# Side-chain recognition between a minibinder and a peptidase S24/S26 domain protein

The target was a Gammaproteobacteria protein containing a peptidase S24/S26A/S26B/S26C domain: MQKDFDKGGCEARAPYVLMVQGDIMEPEFQDGAVIIVDPALPHTHGAYVVADYEGETYFRLFELRDNQMWLVATNKKHVDIEIISQLEVRGVVTQQARSRKLGIKKARHYIKGYEESIAEKEN

The starting binder had 91 residues: NSAENPDARITFEHYIDGEPAYYVIVQFWKEGDYYKANIIMISVEDGEEYEFTLTSKTFEALENRIESLFVFKDKEEFRRLAKEAEKKVNQ

Predicted complex (target, then binder):
């Protein structure tokens, strides 16, 4: 009996909401920002990802540098992480919610054509 | 219709660690061949508002996406309210 049985028969994982903690991904993602993460999307160069690496969970920019994977902090007060062992990407960030306090005047979209693509697949 | 004049509206709470963390308002409307939901999350702790929009080809798909985004106290109540909202959106 697997834990997946508790989640129904489709096995599909769906997008979910997270709140950003800390300043590692400033200026684009501030502390308290709300993001939408889709676990079904492939992580590609330039995607923002939530990932597990060596026992820790990271919210970082995913980069490929000469076939080497990196988890990049956009706030340069923080160091980038070179991936030299197993990386488990939980999902790719598709959207940041509008927030007046954070100065985000409209929701920001990170995957071109995502909403249209999702709508077409759900037919 | 639009987010400013939606066809239907649901409210519920999003739970984190067994406690309500956000009040959630979902505004539904139909736009052409698509169903739209504008989602407003209001932090219980400090009242900060967050807003984003979802689009789906069917109301059921839209409902499923919303259900997956949040942790509910009572999923069956959400589903019941969603059925009522679907009727209003499809009028």
């Amino acid at each position: 009996m697997q834990k997946d049985f508790d989640k129904g028969g489709c096995e599909a994982r769906a997008p979910y909401v997270l709140m950003v903690q800390g300043d590692i991904m400033e200026p684009e993602f501030q502390d308290g920002a709300v993001i939408i993460v889709d676990p079904a999307l492939p992580h590609t160069h330039g995607a923002y990802v939530v990932a597990d690496y060596e026992g820790e969970t990271y919210f970082r920019l995913f980069e490929l540098r000469d076939n080497q994977m990196w988890l990049v902090a956009t706030n340069k007060k923080h160091v980038d992480i070179e991936i030299i062992s197993q990386l488990e990407v939980r999902g790719v960030v598709t959207q940041q919610a509008r927030s007046r306090k954070l100065g985000i005047k409209k929701a920001r979209h990170y995957i071109k054509g995502y909403e249209e693509s999702i709508a077409e697949k759900e037919n | 219709n639009s987010a400013e004049n939606p066809d239907a509206r649901i409210t519920f709470e999003h739970y984190i660690d067994g406690e309500p963390a956000y009040y959630v308002i979902v505004q539904f409307w139909k736009e052409g061949d698509y169903y739209k939901a504008n989602i407003i999350m209001i932090s219980v702790e400090d009242g900060e508002e967050y807003e984003f929009t979802l689009t789906s080809k069917t109301f059921e798909a839209l409902e499923n996406r919303i259900e997956s985004l949040f942790v509910f106290k009572d999923k069956e109540e959400f589903r019941r309210l969603a059925k009522e909202a679907e009727k209003k959106v499809n009028q």

The site combined target strands bearing V17, V34 and I36, a loop containing R98, and a helix bearing Y114, E115 and I118. The binder met it mainly with strand 4 and helix 1. All structures and binding effects described here were computed, not measured. Each mutant was made from, and compared with, the best design so far, called the incumbent.

## T55S

Binder T55, on strand 4, hydrogen-bonded through its backbone to target E115. With serine, predicted binding was much weaker, and no reliable complex emerged. Serine keeps the hydroxyl, so threonine's methyl group or its preference for strands probably mattered.

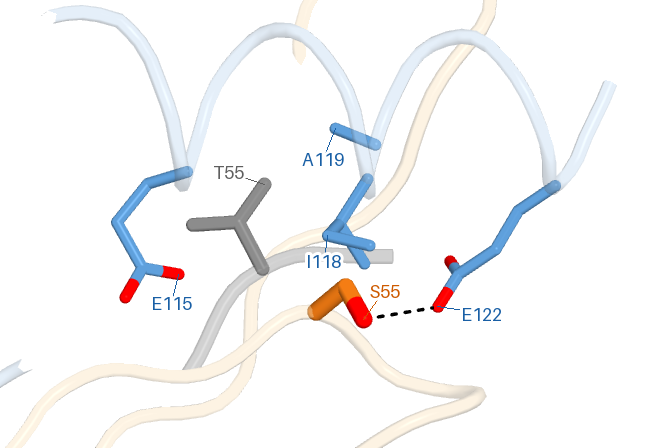
T55S beside target E115, I118 and A119, with the old side chain gray, the new one orange and target residues blue. Here and below, any dashes link polar atoms that lie close in one sampled model; a bond that most other predictions lack is treated as absent in the text.

## L69I

L69, on binder helix 1, lay against target P15, Y16 and V17. Isoleucine was predicted to diminish binding. It touched only V17, suggesting that shape counted here as well as hydrophobicity.

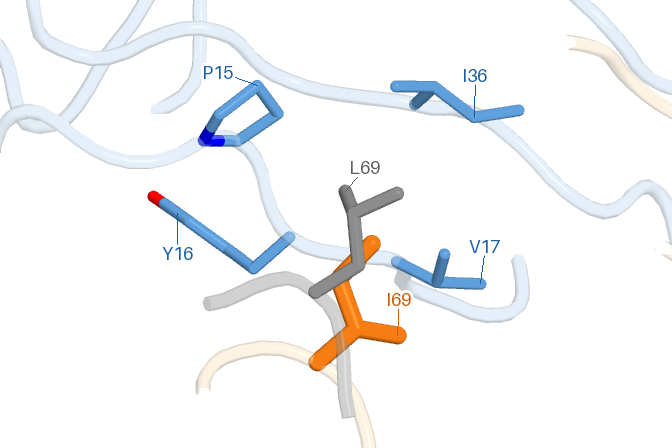
L69I with target P15, Y16, V17 and I36.

## R65W

On the same helix, R65 formed a salt bridge with target E115 and contacted I118. The modelled interaction got weaker with tryptophan. The ring reached target P15, Y114 and I118, but apparently did not repay the loss of the salt bridge and the disturbed contacts of binder Y34 and T55.

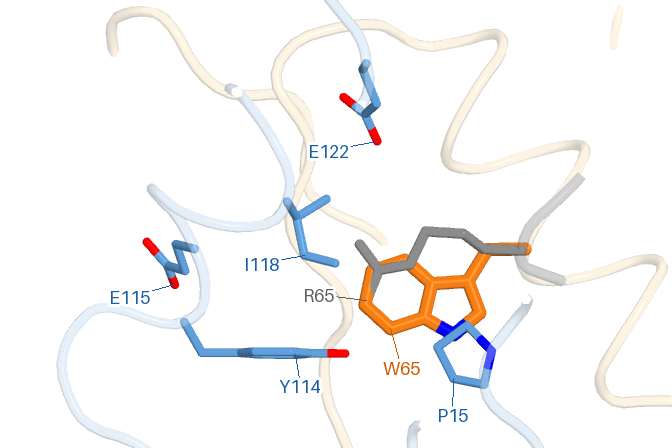
R65W among target P15, Y114, E115 and I118.

## D17N

Binder D17 sat in a loop without lasting target contact. Asparagine was predicted to boost binding greatly, and this mutant became the incumbent. N17 made no persistent contact either, although binder H14 now met target V17. The contacts did little to explain so large an effect.

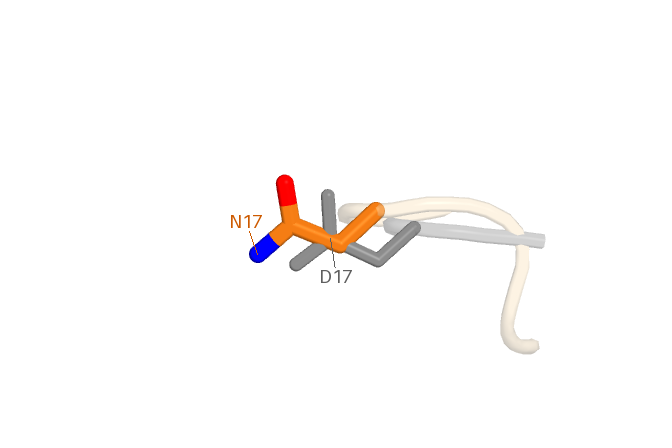
D17N, with no target residue near enough to draw.

## Y34D

Y34, on binder strand 3, grazed target A119. Aspartate made predicted binding far weaker and left the docking uncertain. That faint contact hardly accounted for it; the ring may have supported the binder's fold, or the acidic target helix may have repelled the new charge.

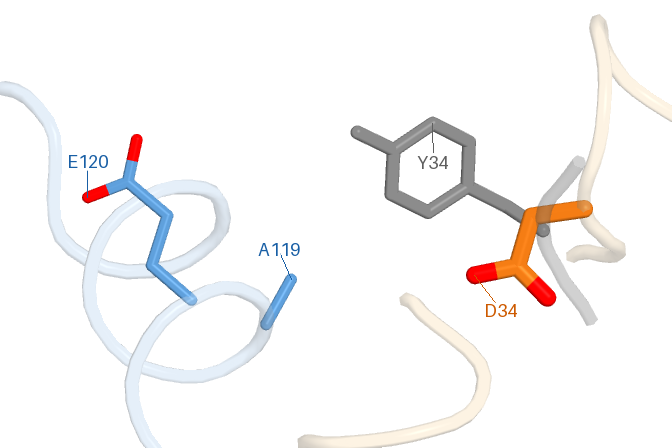
Y34D near target A119 and E120.

## E49Y

Binder E49, on strand 4, brushed target R98 and S99. The modelled interaction became much weaker with tyrosine, which only skimmed those residues and R100. Binder M41 lost target V34, and a salt bridge to target K101 passed from binder D46 to E48. Removing an acid beside this basic stretch may have been costly.

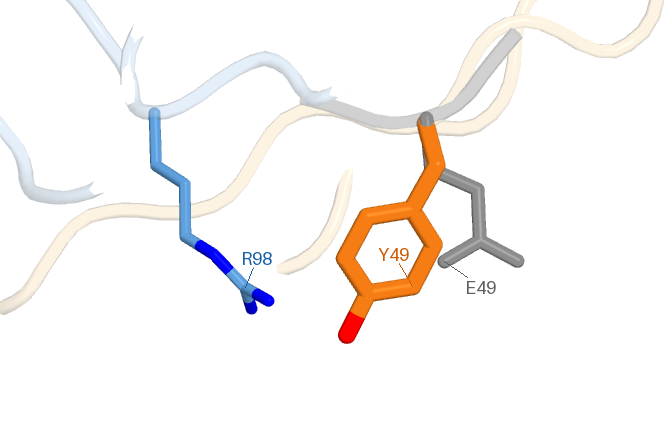
E49Y beside target R98.

## R65Y

Binder R65 still paired with target E115 and touched I118. Tyrosine gave stronger predicted binding and was carried forward in D17N+R65Y. Its ring contacted target P15, I36, Y114 and I118, and it hydrogen-bonded to Y114. Tryptophan had made neither that bond nor the I36 contact, which may explain the difference. The binder also shifted: its Y34 gained target E116 and its F52 gained V34, while the H14–V17 contact and others disappeared.

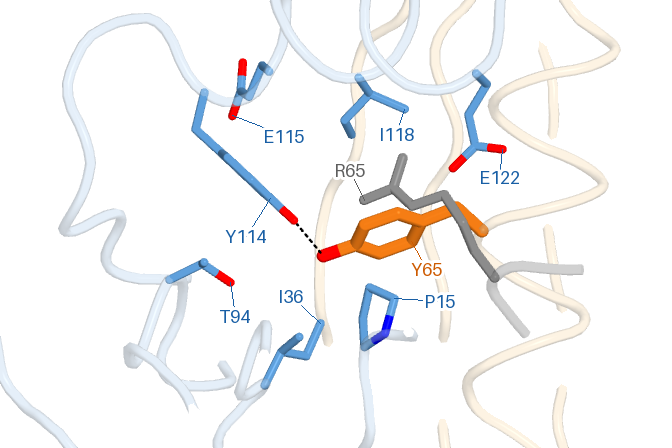
R65Y among target P15, I36, Y114, E115 and I118.

## T53E

T53, on binder strand 4, hydrogen-bonded to target H109 and, through its backbone, to Q95. Glutamate was predicted to boost binding, making D17N+R65Y+T53E the incumbent. E53 kept both bonds, touched target A107 and formed a salt bridge with K106. Its length and charge probably suited this basic loop.

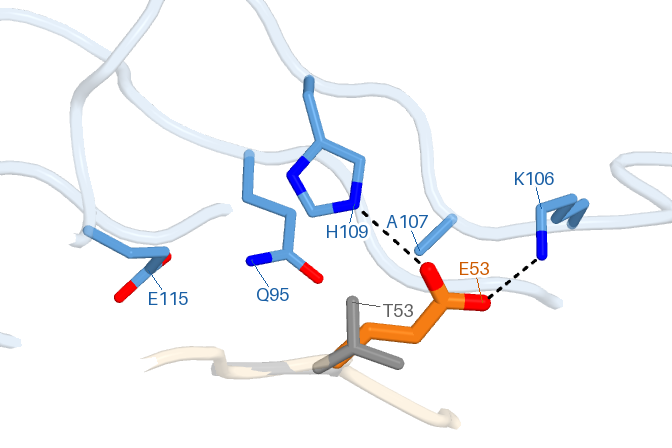
T53E with target Q95, K106, A107 and H109.

## N17W

Binder N17 now lay just within reach of target K3. Tryptophan left predicted binding about the same and was not kept. The large ring found no stable partner, consistent with a position outside the interface proper.

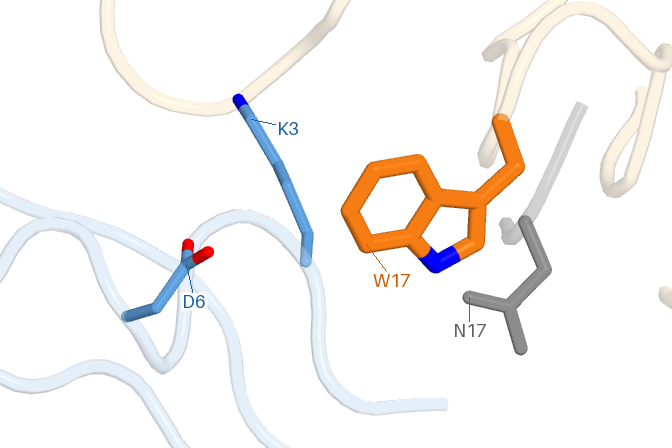
N17W near target K3 and D6.

## Y65D

Binder Y65 rested on target P15, I36 and Y114, with a hydrogen bond to Y114. Aspartate sharply weakened the modelled interaction, and the binder could not be placed with confidence. A short acid presumably could not cover this nonpolar patch, and would lie near target E115.

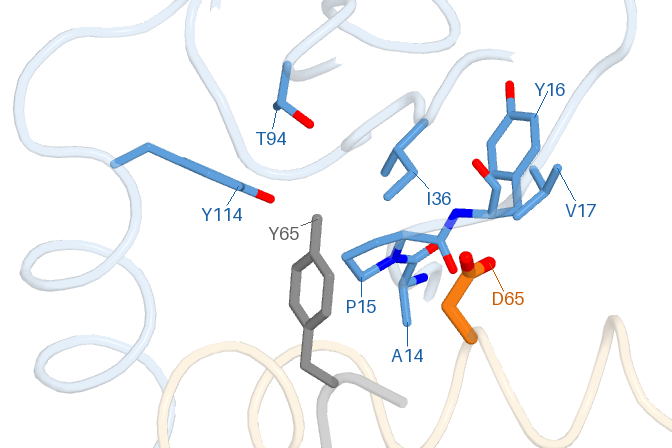
Y65D superimposed on the incumbent's pose, with target P15, I36 and Y114.

## L69R

Binder L69 by now touched target I36 as well as P15, Y16 and V17. Arginine was predicted to diminish binding severely, yielding no dependable arrangement. Burying a charge against these largely nonpolar residues was the likely penalty.

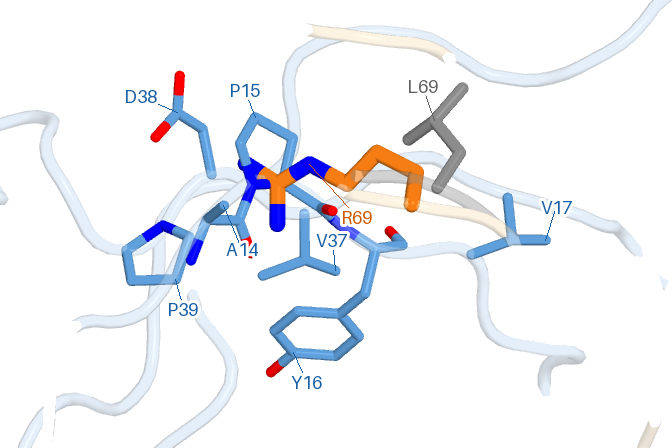
L69R overlaid on the incumbent's pose, with target P15, Y16 and V17.

## T55S in D17N+R65Y+T53E

In this background, binder T55 packed against target E115. Predicted binding was again much weaker with serine, and the complex was poorly defined. The repeat suggested that the need for threonine's branched shape had survived the shift in pose.

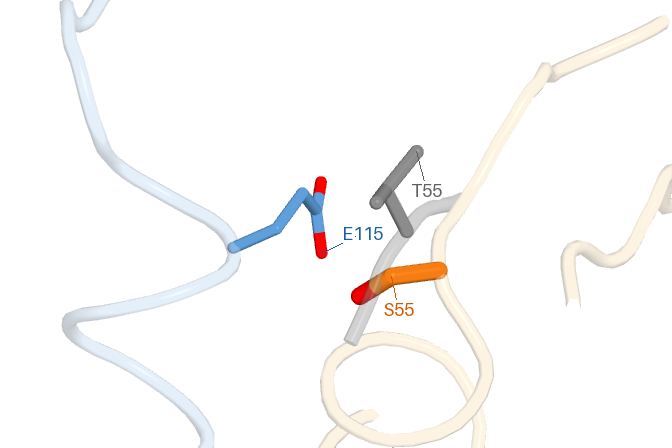
T55S placed on the incumbent's pose beside target E115.

## Y50W

Y50, on binder strand 4, contacted target V34 and S99. With tryptophan the modelled interaction was essentially unchanged, so tyrosine stayed. W50 touched target M19, V34 and A97 and hydrogen-bonded to the G32 backbone, but gave up S99. The site seemed to accommodate either ring.

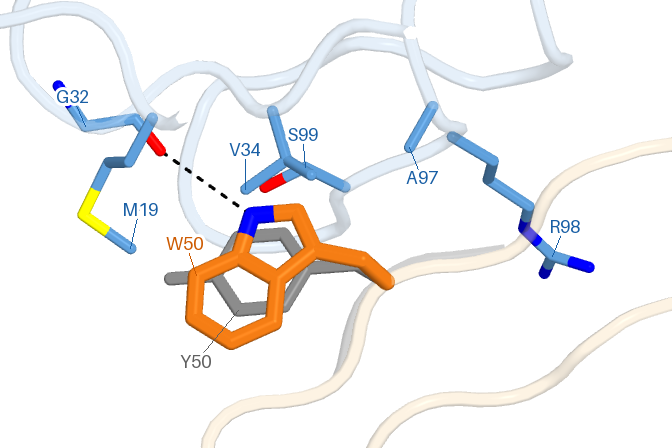
Y50W among target M19, G32, V34, A97 and S99.

## E51P

Binder E51 held target R98 by both a salt bridge and a hydrogen bond between backbones. Proline made predicted binding far weaker. The backbone bond persisted, but the salt bridge vanished and the binder moved, separating its F52 from target V17 and Q96 and its Y65 from I36. Both the lost charge and proline's constraint on the strand may have contributed.

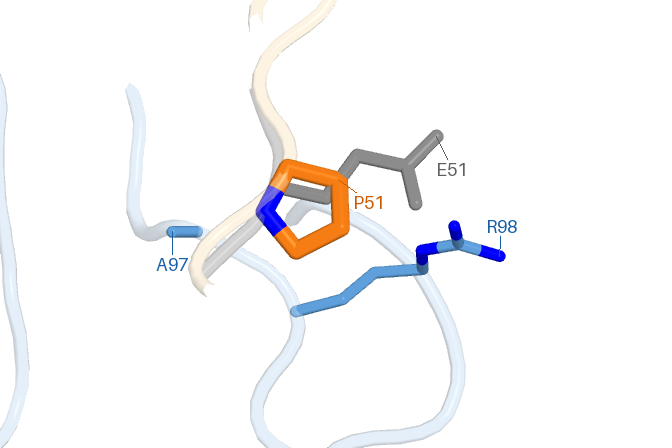
E51P beside target A97 and R98.

## K57R

K57, in a binder loop, made only glancing contact with target A119. Arginine had little effect on predicted binding and was not adopted. It merely brushed target S117, so exchanging one positive side chain for another at this rim probably mattered little.

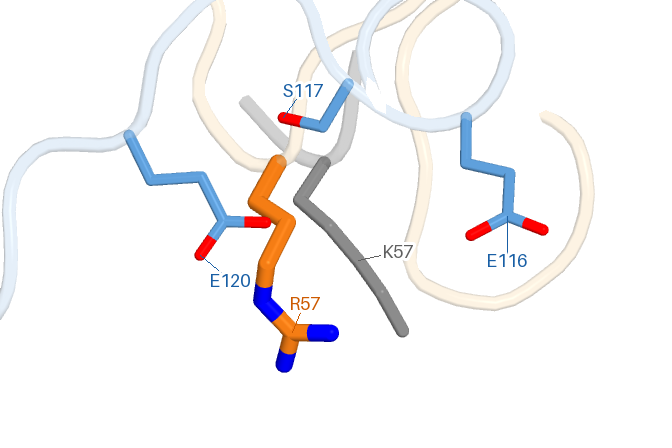
K57R near target E116, S117 and E120.

## T55D

Binder T55 remained against target E115. The modelled interaction got much weaker with aspartate, and no trustworthy placement was found. Like serine, aspartate lacks threonine's methyl group and strand preference, and it may also have been repelled by E115.

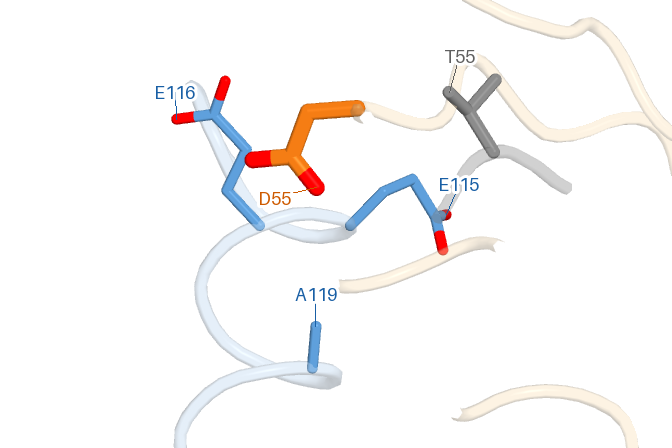
T55D superimposed on the incumbent's pose, with target E115, E116 and A119.

## L69K

Binder L69 covered target P15, Y16, V17 and I36. Lysine was predicted to diminish binding greatly, leaving the binding mode unresolved. As with arginine, a long charged chain appeared unable to replace leucine's nonpolar fit.

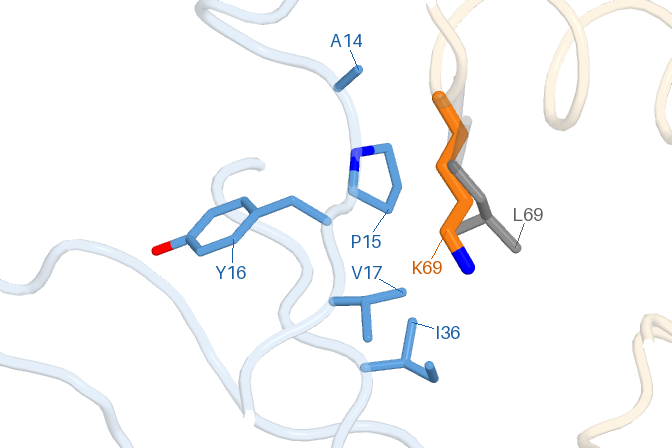
L69K with target P15, Y16, V17 and I36.

## N17D

Binder N17 lightly touched target K3. Restoring the original aspartate left predicted binding much as it was, and asparagine was retained. D17 had no sustained contact. The earlier gain from D17N may therefore have depended on the background, or reflected variability in the predictions.

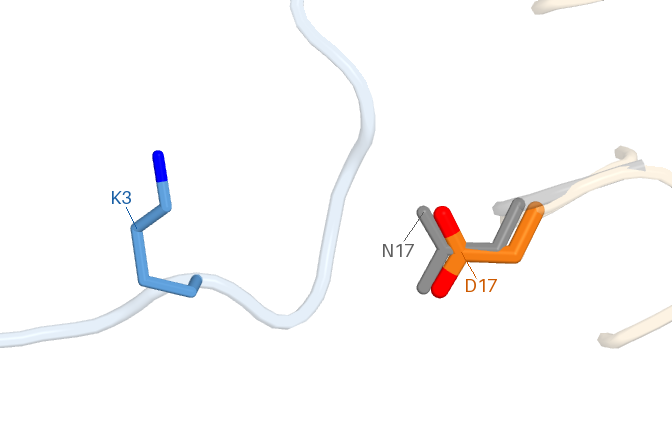
N17D near target K3.

## The resulting design

The overall best was D17N+R65Y+T53E, with a confidently modelled interface and far stronger predicted binding than the start: NSAENPDARITFEHYINGEPAYYVIVQFWKEGDYYKANIIMISVEDGEEYEFELTSKTFEALENYIESLFVFKDKEEFRRLAKEAEKKVNQ

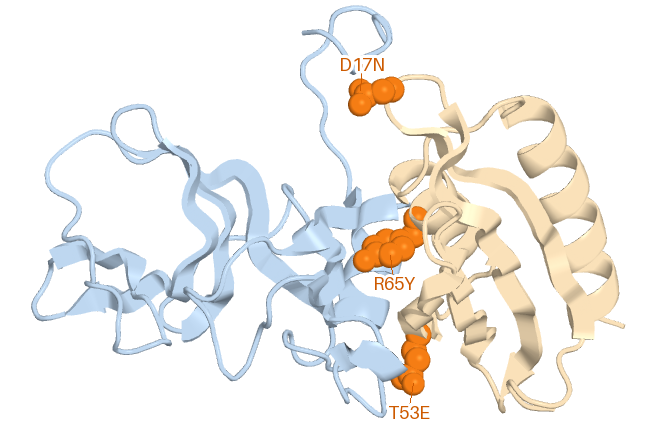
The final complex, with the target pale blue, the binder pale orange and the mutated side chains as orange spheres.

## What the target wants

The predictions favored nonpolar cover for target P15, V17 and I36. Leucine at binder position 69 supplied it better than isoleucine, and tyrosine at 65 added a hydrogen bond to target Y114. Binder F52 contacted a broad surface including target V17, V34 and I36, but was never mutated.

Along binder strand 4, the predictions favored glutamates at 51 and 53, paired with target R98 and K106, and threonine at 55 against target E115. Position 50 accepted tyrosine or tryptophan. Binder E49 and Y34 were worth preserving despite their faint contacts, whereas loop positions 17 and 57 tolerated the substitutions tried in the final background.

The changes to avoid, by these predictions, were positive charge at binder position 69, aspartate at 34, 55 or 65, tryptophan at 65, serine at 55, tyrosine at 49 and proline at 51.